Client: What is the target?

Consultant: A helix-turn-helix protein from Actinomycetes, possibly just one domain of it.

Client: Here are the starting sequences.

Target: MTWKKLDQIRRENPVTDEEEYGQAYAEASLAFELARLVYGLRTQAGLTQTELARRMGTTQSSVARWESGGSLPTIDLLDRLGRAVDVRLELVASHHDPTSSKDSPSCAVAFGAR

Antibody Fv: VH: EVQLVESGGGLVQPGGSLRLSCAASEFTFDKYGMSWVRQAPGKGLEWVSVITTEGVTEYADSVKGRFTISRDNSKNTLYLQMNSLRAEDTGVYYCARDDNGALDYWGQGTLVTVSS VL: DIQMTQSPSSLSASVGDRVTITCQASQDVYNELNWYQQKPGKAPKLLIFDTSNLHTGVPSRFSASGSGTDFTFTISSLQPEDIATYYCHQMFGYPVTFGQGTRLEIK

The two are predicted to dock like this:
Amino acid sequence: MTWKKLDQIRRENPVTDEEEYGQAYAEASLAFELARLVYGLRTQAGLTQTELARRMGTTQSSVARWESGGSLPTIDLLDRLGRAVDVRLELVASHHDPTSSKDSPSCAVAFGAR
Amino acid sequence: EVQLVESGGGLVQPGGSLRLSCAASEFTFDKYGMSWVRQAPGKGLEWVSVITTEGVTEYADSVKGRFTISRDNSKNTLYLQMNSLRAEDTGVYYCARDDNGALDYWGQGTLVTVSS
Amino acid sequence: DIQMTQSPSSLSASVGDRVTITCQASQDVYNELNWYQQKPGKAPKLLIFDTSNLHTGVPSRFSASGSGTDFTFTISSLQPEDIATYYCHQMFGYPVTFGQGTRLEIK
């Protein structure tokens, strides 16, 4: 999968209709979901991007990239984020049952703040 | 295409000052960070400073307290005020557009020579 | 500070050769690594950003990969116009730093 930053797409190809915008969004949807998570955790902690970057030992530009969907943060970086804002994170794997509205629990890994 | 043109370089004695300018065109200047990178004669690249779209600045340790990066978005111009210059500050100074850490377009550079 | 060490410092290769340059970080920089080309007497030019993404207009013979502390830059078939010095650049931590450069010459 070839990543394109949403900001890069917008600057290089200004959106002229909803179809083009929807396609760019879909191609970056995981990065967008993680971007929303990073933004939400930072703002709930009351931190600026610069303050979060300082706690994580990184640059404001790196935080901006993750929050804009321009780069996909690794699990290790999410772990550092969780510790920086004192939030417990979990990866949960569940069996999918298409005949049910609920997935069966399977296993989970905790990280971030503990 | 993105255009960046540095100016203000020259010969200066140790302890002197210079102000570099970087005129930007062909892009929306206030939507990008900007960086200065220098290169001593025959040597590699050394990052000097960055200014973000919000005006947050960072500096290499070797220039902290002596150099000041600034921007004037109404003039599409990036500046580097260099005070208390030293011989080791000699080199070509490039301005570069900073796209979230990647330096995607560079100017031609302006030469700064610090010599007695 | 995060130190970036390139290998080799210089090399000579023939037109058509596959060329590989490596870059090693003194600590984890994750995928926050870029590659630049500087031809003699010219400003640097971005080739690859975020480890492996080609910048606009960069020919497909250029590629790169890696993560963490170990990164590789490759020219699949060397062309005469590829004479340059190549730099890696980490953008994870301040001060952001470049490798010392790899000078590439044609035999």

Where is the site?

Consultant: It spans the helix carrying Q60 to S68, the loop before it, and nearby surfaces around T50 and D76. Target residues go unprefixed, while H: and L: mark the binder's heavy and light chains, each numbered sequentially. All structures and outcomes here are computed predictions, plausible but untested by experiment.

Client: Could L:E32->T cost the binder some of its grip?

Consultant: No, the predicted grip tightens. The CDR-L1 glutamate forms a salt bridge with R65, whereas threonine simply rests against it. H:N100 loses a backbone hydrogen bond to R65 but reaches A64, H:T52 meets Q60, and H:D98 hydrogen-bonds to S61. Perhaps the compact threonine lets the heavy chain settle closer. This becomes the parent sequence.

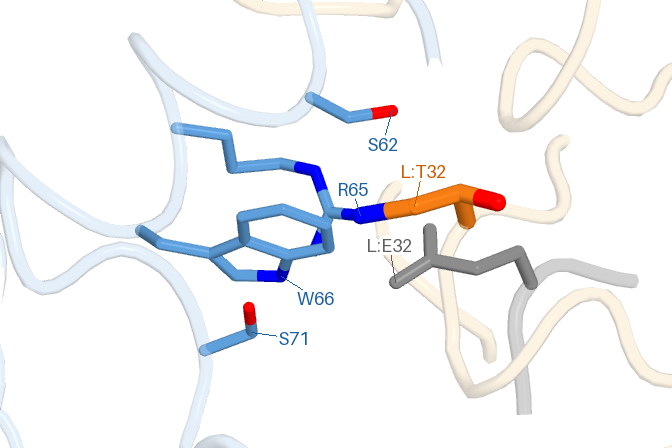
L:E32->T beside S62, R65 and W66, with the old side chain gray, the new one orange and target residues blue. Throughout, dashed lines are the polar contacts of just the one model drawn; the description keeps to bonds found in a majority of the models.

Client: Would L:Y30->S + L:D50->G + L:F92->I be a gain or a loss for binding?

Consultant: A large predicted loss, with no reliable pose. In the parent sequence, L:Y30 lies against T74, D76 and L77 and hydrogen-bonds to D76. L:D50 pairs its charge with R65. L:F92 nestles against T58, W66 and L77, its backbone bonded to T58 and T59. Removing two rings and a charge together leaves the blame unassigned.

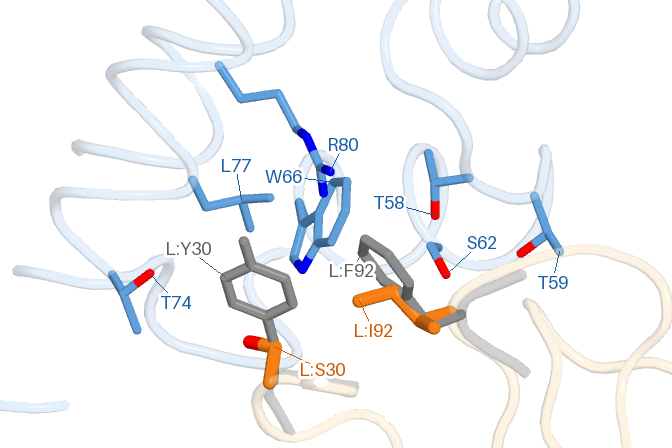
L:F92->I and L:Y30->S laid onto the parent pose, near T58, W66, T74 and L77.

Client: I'm thinking about L:Y30->F + L:M91->E. Worth it?

Consultant: Probably not; binding is predicted to fall sharply, and the placement becomes uncertain. Phenylalanine keeps the ring but lacks a hydroxyl for D76. Glutamate puts a charge where the CDR-L3 backbone hydrogen-bonds to T59 and S62, which could be costly if buried. Either might be responsible.

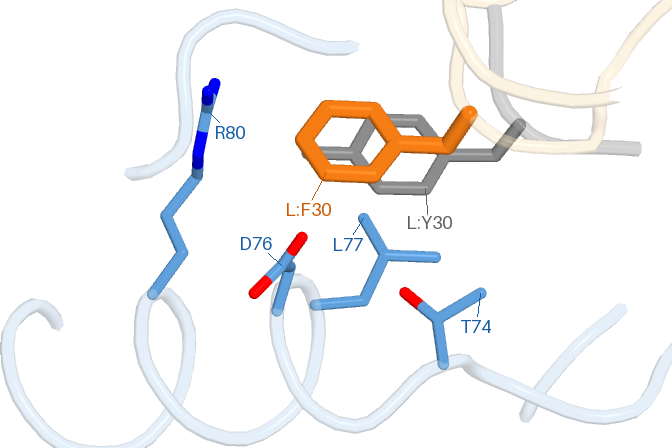
L:Y30->F beside T74, D76, L77 and R80.

Client: Could L:Y30->A + L:F92->H weaken the hold?

Consultant: Yes, the modelled hold weakens greatly, leaving no dependable pose. Alanine gives up the tyrosine's ring and hydroxyl. Histidine is smaller and more polar than phenylalanine, so it probably suits the greasy W66 and L77 surface less well.

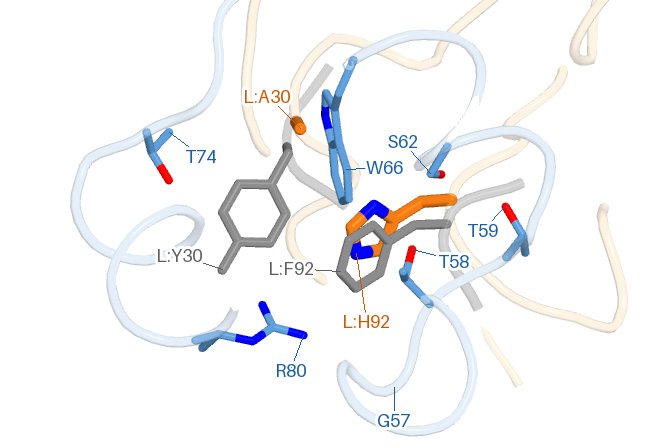
L:F92->H and L:Y30->A near T58, W66 and T74.

Client: Does H:N100->L + L:M91->P mean a gain or a loss?

Consultant: A predicted gain. In CDR-H3, leucine covers A64 and R65 as asparagine does, and plausibly suits alanine's methyl and arginine's hydrocarbon stem better. Proline keeps the backbone bond to T59, drops the one to S62, and may stiffen CDR-L3. New hydrogen bonds join L:Y30 to R80 and L:T32 to R65, while H:D98 loses its bond to S61. The credit cannot be split, and both substitutions enter the parent sequence.

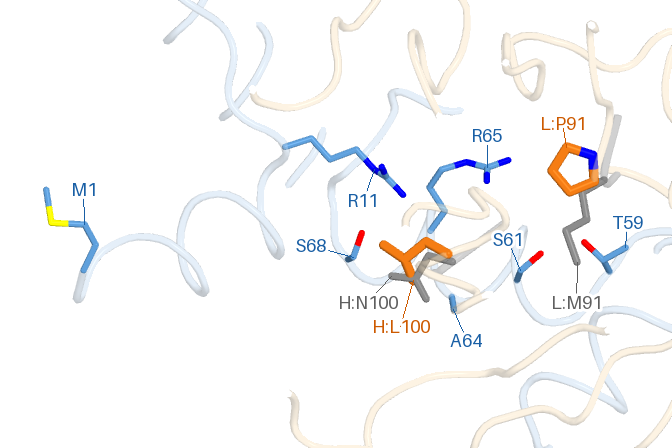
H:N100->L and L:M91->P near T59, S61, A64 and R65.

Client: Is L:N53->T + L:G93->Q worth making?

Consultant: Not for binding; no real change is expected. The CDR-L2 asparagine only grazes N13, and threonine finds no lasting contact. Glutamine trades glycine's faint touch on T59 for a hydrogen bond to the G57 backbone, without evident benefit. The parent sequence stays.

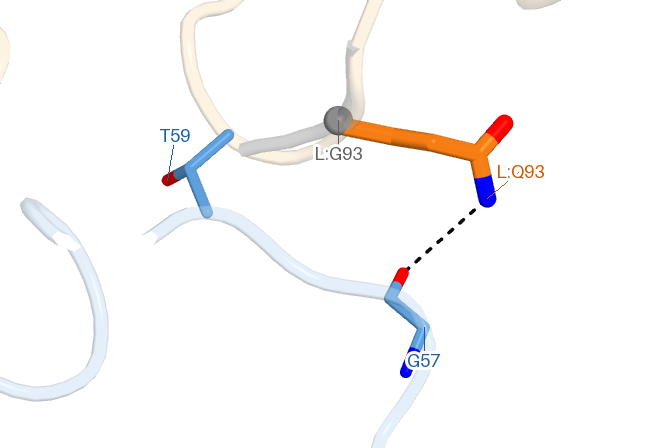
L:G93->Q beside G57 and T59.

Client: Might H:D98->N + L:T32->Q + L:G93->S loosen the grip?

Consultant: Yes, the predicted grip loosens drastically, and no convincing pose emerges. H:D98 and L:G93 only brush S61 and T59, respectively, but L:T32 both hydrogen-bonds to R65 and leans on it. A longer glutamine may crowd that spot, though this candidate doesn't isolate it.

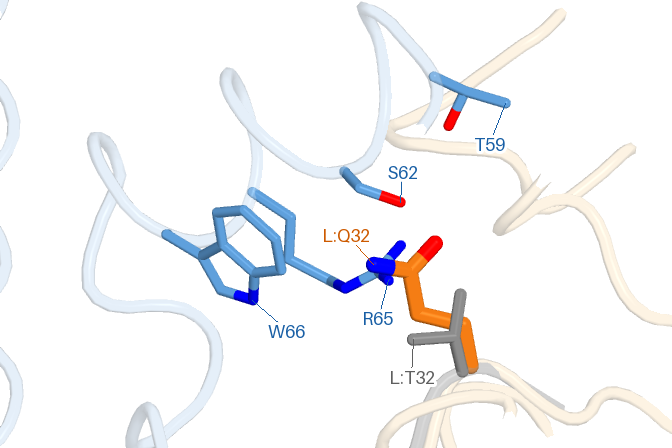
L:T32->Q laid onto the parent pose, near S62, R65 and W66.

Client: Would H:Y32->G + H:E54->L + H:G101->T help or hurt?

Consultant: It is predicted to hurt badly, with the pose unresolved. H:E54 in CDR-H2 hydrogen-bonds to T50 and to the backbone of Q49 and T50, which leucine's side chain cannot do. H:Y32 has no regular contact and H:G101 just skims S61, but removing or adding glycine could also reshape their loops.

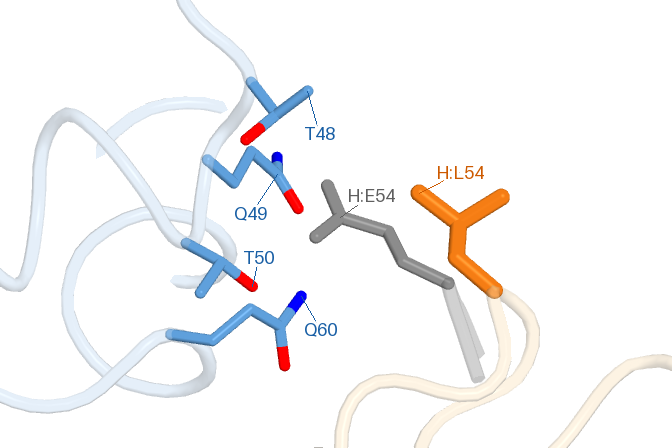
H:E54->L laid onto the parent pose, near T48, Q49 and T50.

Client: What about L:G93->Q alone? Worth it?

Consultant: Not for binding, which is expected to stay about level. Glycine lightly touches T59, and glutamine lightly touches both G57 and T59. L:N31 picks up a hydrogen bond to S71. The position seems to tolerate glutamine without rewarding it, so the parent sequence stands.

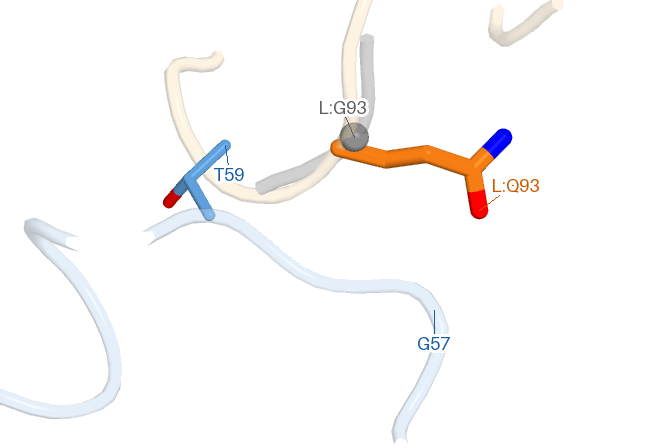
L:G93->Q next to G57 and T59.

Client: Could H:R97->N + L:Y30->E + L:F92->K cost some grip?

Consultant: Yes, a great deal in the prediction, which yields no trustworthy pose. L:Y30 hydrogen-bonds to D76 and R80, and glutamate there could be repelled by D76. Lysine brings a charge to the phenylalanine's seat against W66 and L77. H:R97 has no stable target contact, so any effect there is probably indirect.

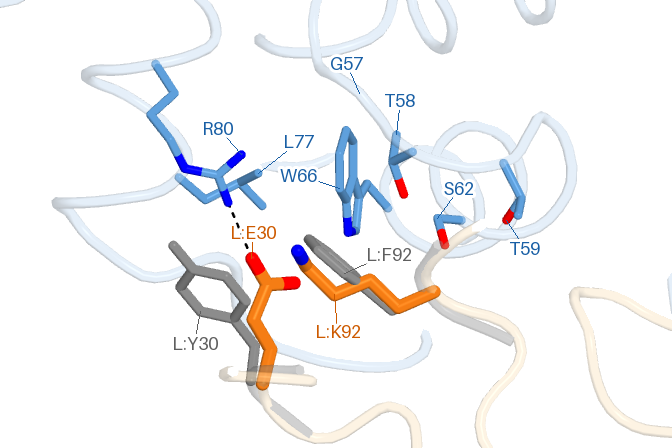
L:F92->K and L:Y30->E near T58, W66, L77 and R80.

Client: Would L:N31->H + L:F92->I be a gain or a loss?

Consultant: A heavy predicted loss, without a credible pose. L:N31 has only a glancing contact with S71, so suspicion falls more on L:F92. Isoleucine is hydrophobic too, but its branched shape may not replace a flat ring against T58, W66 and L77. The histidine could still contribute.

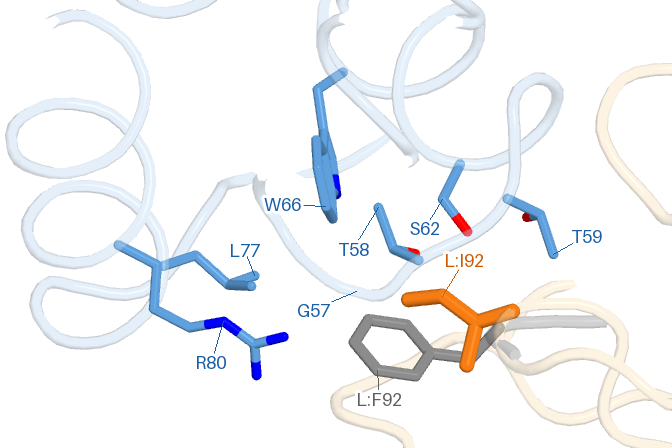
L:F92->I laid onto the parent pose, near T58, W66 and L77.

Client: I'm considering L:F49->I + L:Y94->I. Worthwhile?

Consultant: Probably not; computed binding drops steeply and the pose shifts. At framework position L:49, isoleucine grazes R65 where phenylalanine has no consistent contact. At L:94 it still sits against T59. L:Y30 now lies on R80 and L:N31 on T74, but L:Y30 loses its bond to D76 and L:T32 lets go of R65. One or both original rings may help position the binder.

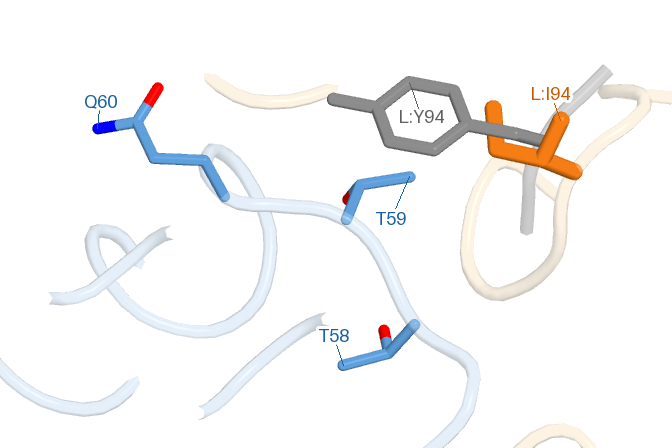
L:Y94->I beside T58, T59 and Q60.

Client: Could H:T52->D + H:T57->P + L:G93->Q weaken the grip?

Consultant: No, the modelled grip strengthens. Aspartate keeps the threonine's contact with Q60 and adds a hydrogen bond to T50, while H:D99 gains a salt bridge with K4. Position H:57 stays clear of the target, and L:Q93 merely brushes G57 and T59. As glutamine alone is neutral, the CDR-H2 pair is the likelier cause, through the new bond or a stiffer loop. All three join the parent sequence.

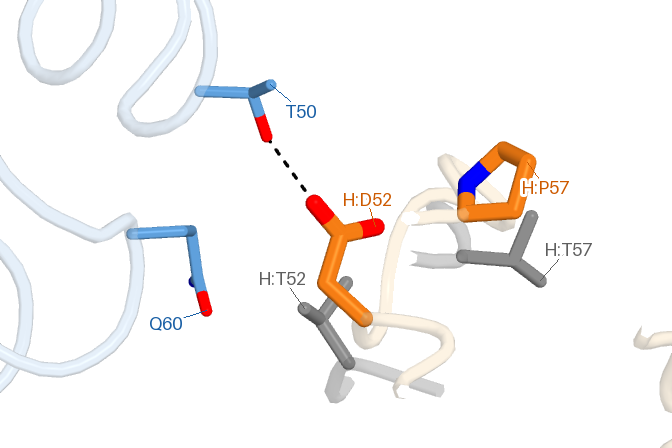
H:T52->D and H:T57->P near T50 and Q60.

Client: Is H:D30->S + L:T32->E + L:H55->Q a gain or a loss?

Consultant: A predicted loss. Glutamate restores its salt bridge with R65 and hydrogen-bonds to S62, but H:E54 loses its bond to T50 and L:F92 its contact with W66. The other two positions don't engage the target before or after. Together with the earlier single substitution, this suggests glutamate's local bonds come at the expense of the wider fit.

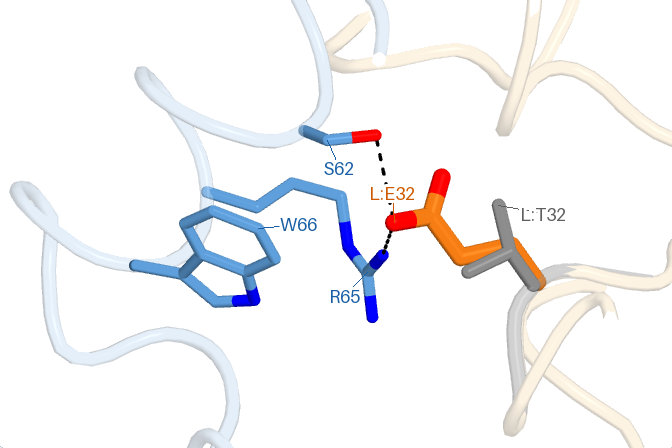
L:T32->E beside S62, R65 and W66.

Client: How about H:D52->W + L:T56->I? Worth it?

Consultant: Probably not; expected binding falls a long way, with no settled pose. Tryptophan removes the carboxylate that bonds to T50 and may be too bulky beside Q60. L:T56 has no persistent target contact, making it the weaker suspect.

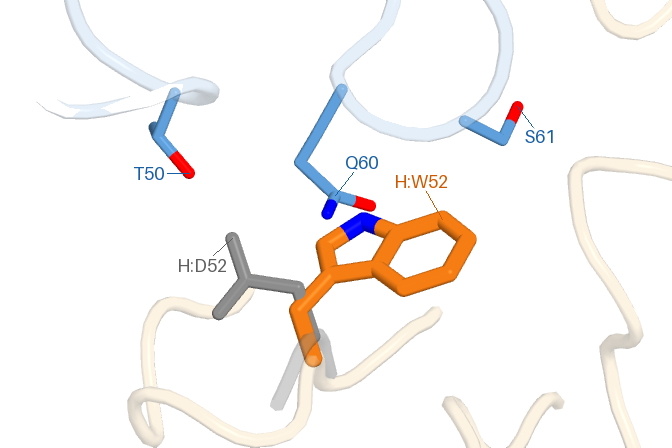
H:D52->W near T50, Q60 and S61.

Client: Could L:F49->Y cost any grip?

Consultant: No, the predicted grip stays about as before. Neither ring holds a contact with the target. The salt bridge from H:D99 to K4 disappears, which suggests it is dispensable. The parent sequence is unchanged.

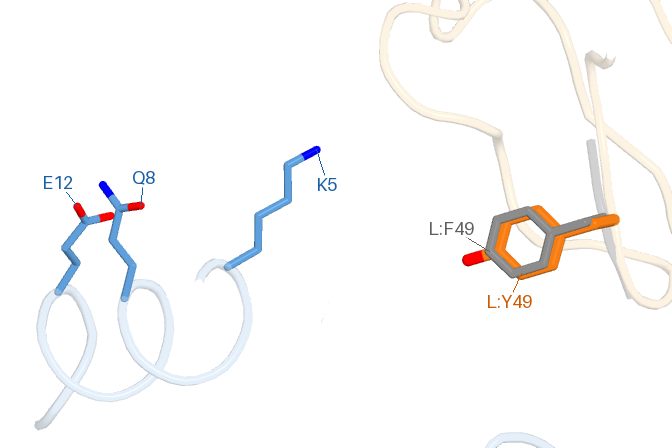
L:F49->Y near K5, Q8 and E12.

Client: Would L:N31->E + L:F92->K bring a gain or a loss?

Consultant: A large computed loss, with the placement in doubt. L:N31 now hydrogen-bonds to R65. Glutamate could in principle pair with that arginine, but lysine again replaces the ring against W66 and L77, and I suspect that matters more.

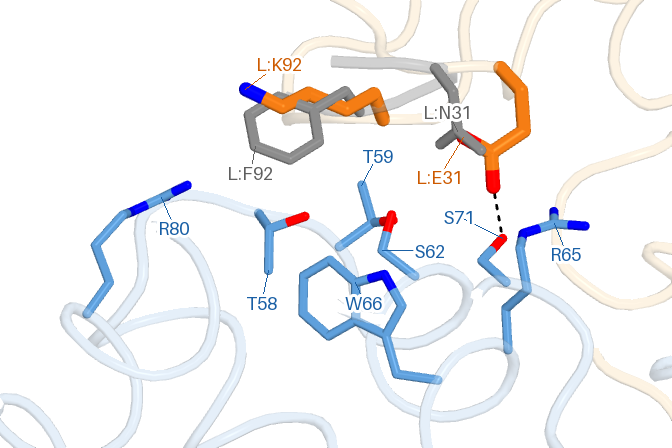
L:F92->K and L:N31->E near T58, R65, W66 and S71.

Client: I'm thinking about L:T32->G + L:D50->P + L:P91->T. Worth it?

Consultant: Probably not; binding is predicted to drop severely, and no firm pose remains. Glycine and proline remove two side chains that hold R65, one by hydrogen bond and one by salt bridge. Threonine could keep the backbone bond to T59 but lacks proline's rigidity. Their separate effects are unknown.

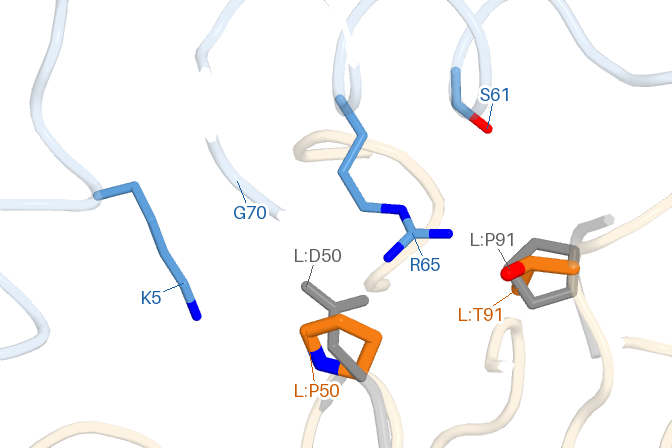
L:P91->T and L:D50->P laid onto the parent pose, near S61 and R65.

Client: Which design comes out best?

Consultant: The current parent sequence, carrying H:T52->D + H:T57->P + H:N100->L + L:E32->T + L:M91->P + L:G93->Q. Its predicted binding is far better than the start's, and its interface is modelled with confidence.

Final design: VH: EVQLVESGGGLVQPGGSLRLSCAASEFTFDKYGMSWVRQAPGKGLEWVSVIDTEGVPEYADSVKGRFTISRDNSKNTLYLQMNSLRAEDTGVYYCARDDLGALDYWGQGTLVTVSS VL: DIQMTQSPSSLSASVGDRVTITCQASQDVYNTLNWYQQKPGKAPKLLIFDTSNLHTGVPSRFSASGSGTDFTFTISSLQPEDIATYYCHQPFQYPVTFGQGTRLEIK

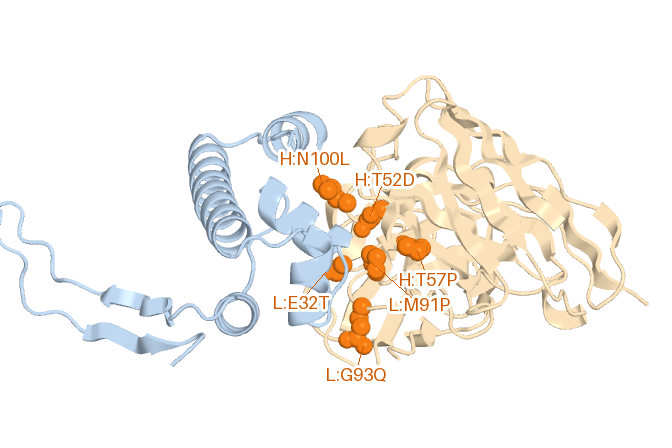
The final complex, with the target pale blue, the binder pale orange and side chains that differ from the start as orange spheres.

Client: So what does this target want from a binder?

Consultant: The predictions favor tyrosine at L:30, spanning T74, D76 and L77, and phenylalanine at L:92, against T58, W66 and L77. Every candidate replacing either fares far worse, though always with other substitutions present. The backbone at L:91 and L:92 should keep its bonds to T58 and T59, with proline at L:91 and tyrosine at L:94 fitting well.

Around R65, they favor a compact threonine at L:32, an aspartate at L:50, an asparagine at L:31 and a leucine at H:100 that also covers A64. T50 is well served by acidic hydrogen-bond acceptors at H:52 and H:54.

They argue against long side chains at L:32, charges at L:30 or L:92, and large hydrophobic residues facing T50. An extra hydrogen bond or salt bridge appears to help only when the rest of the fit survives.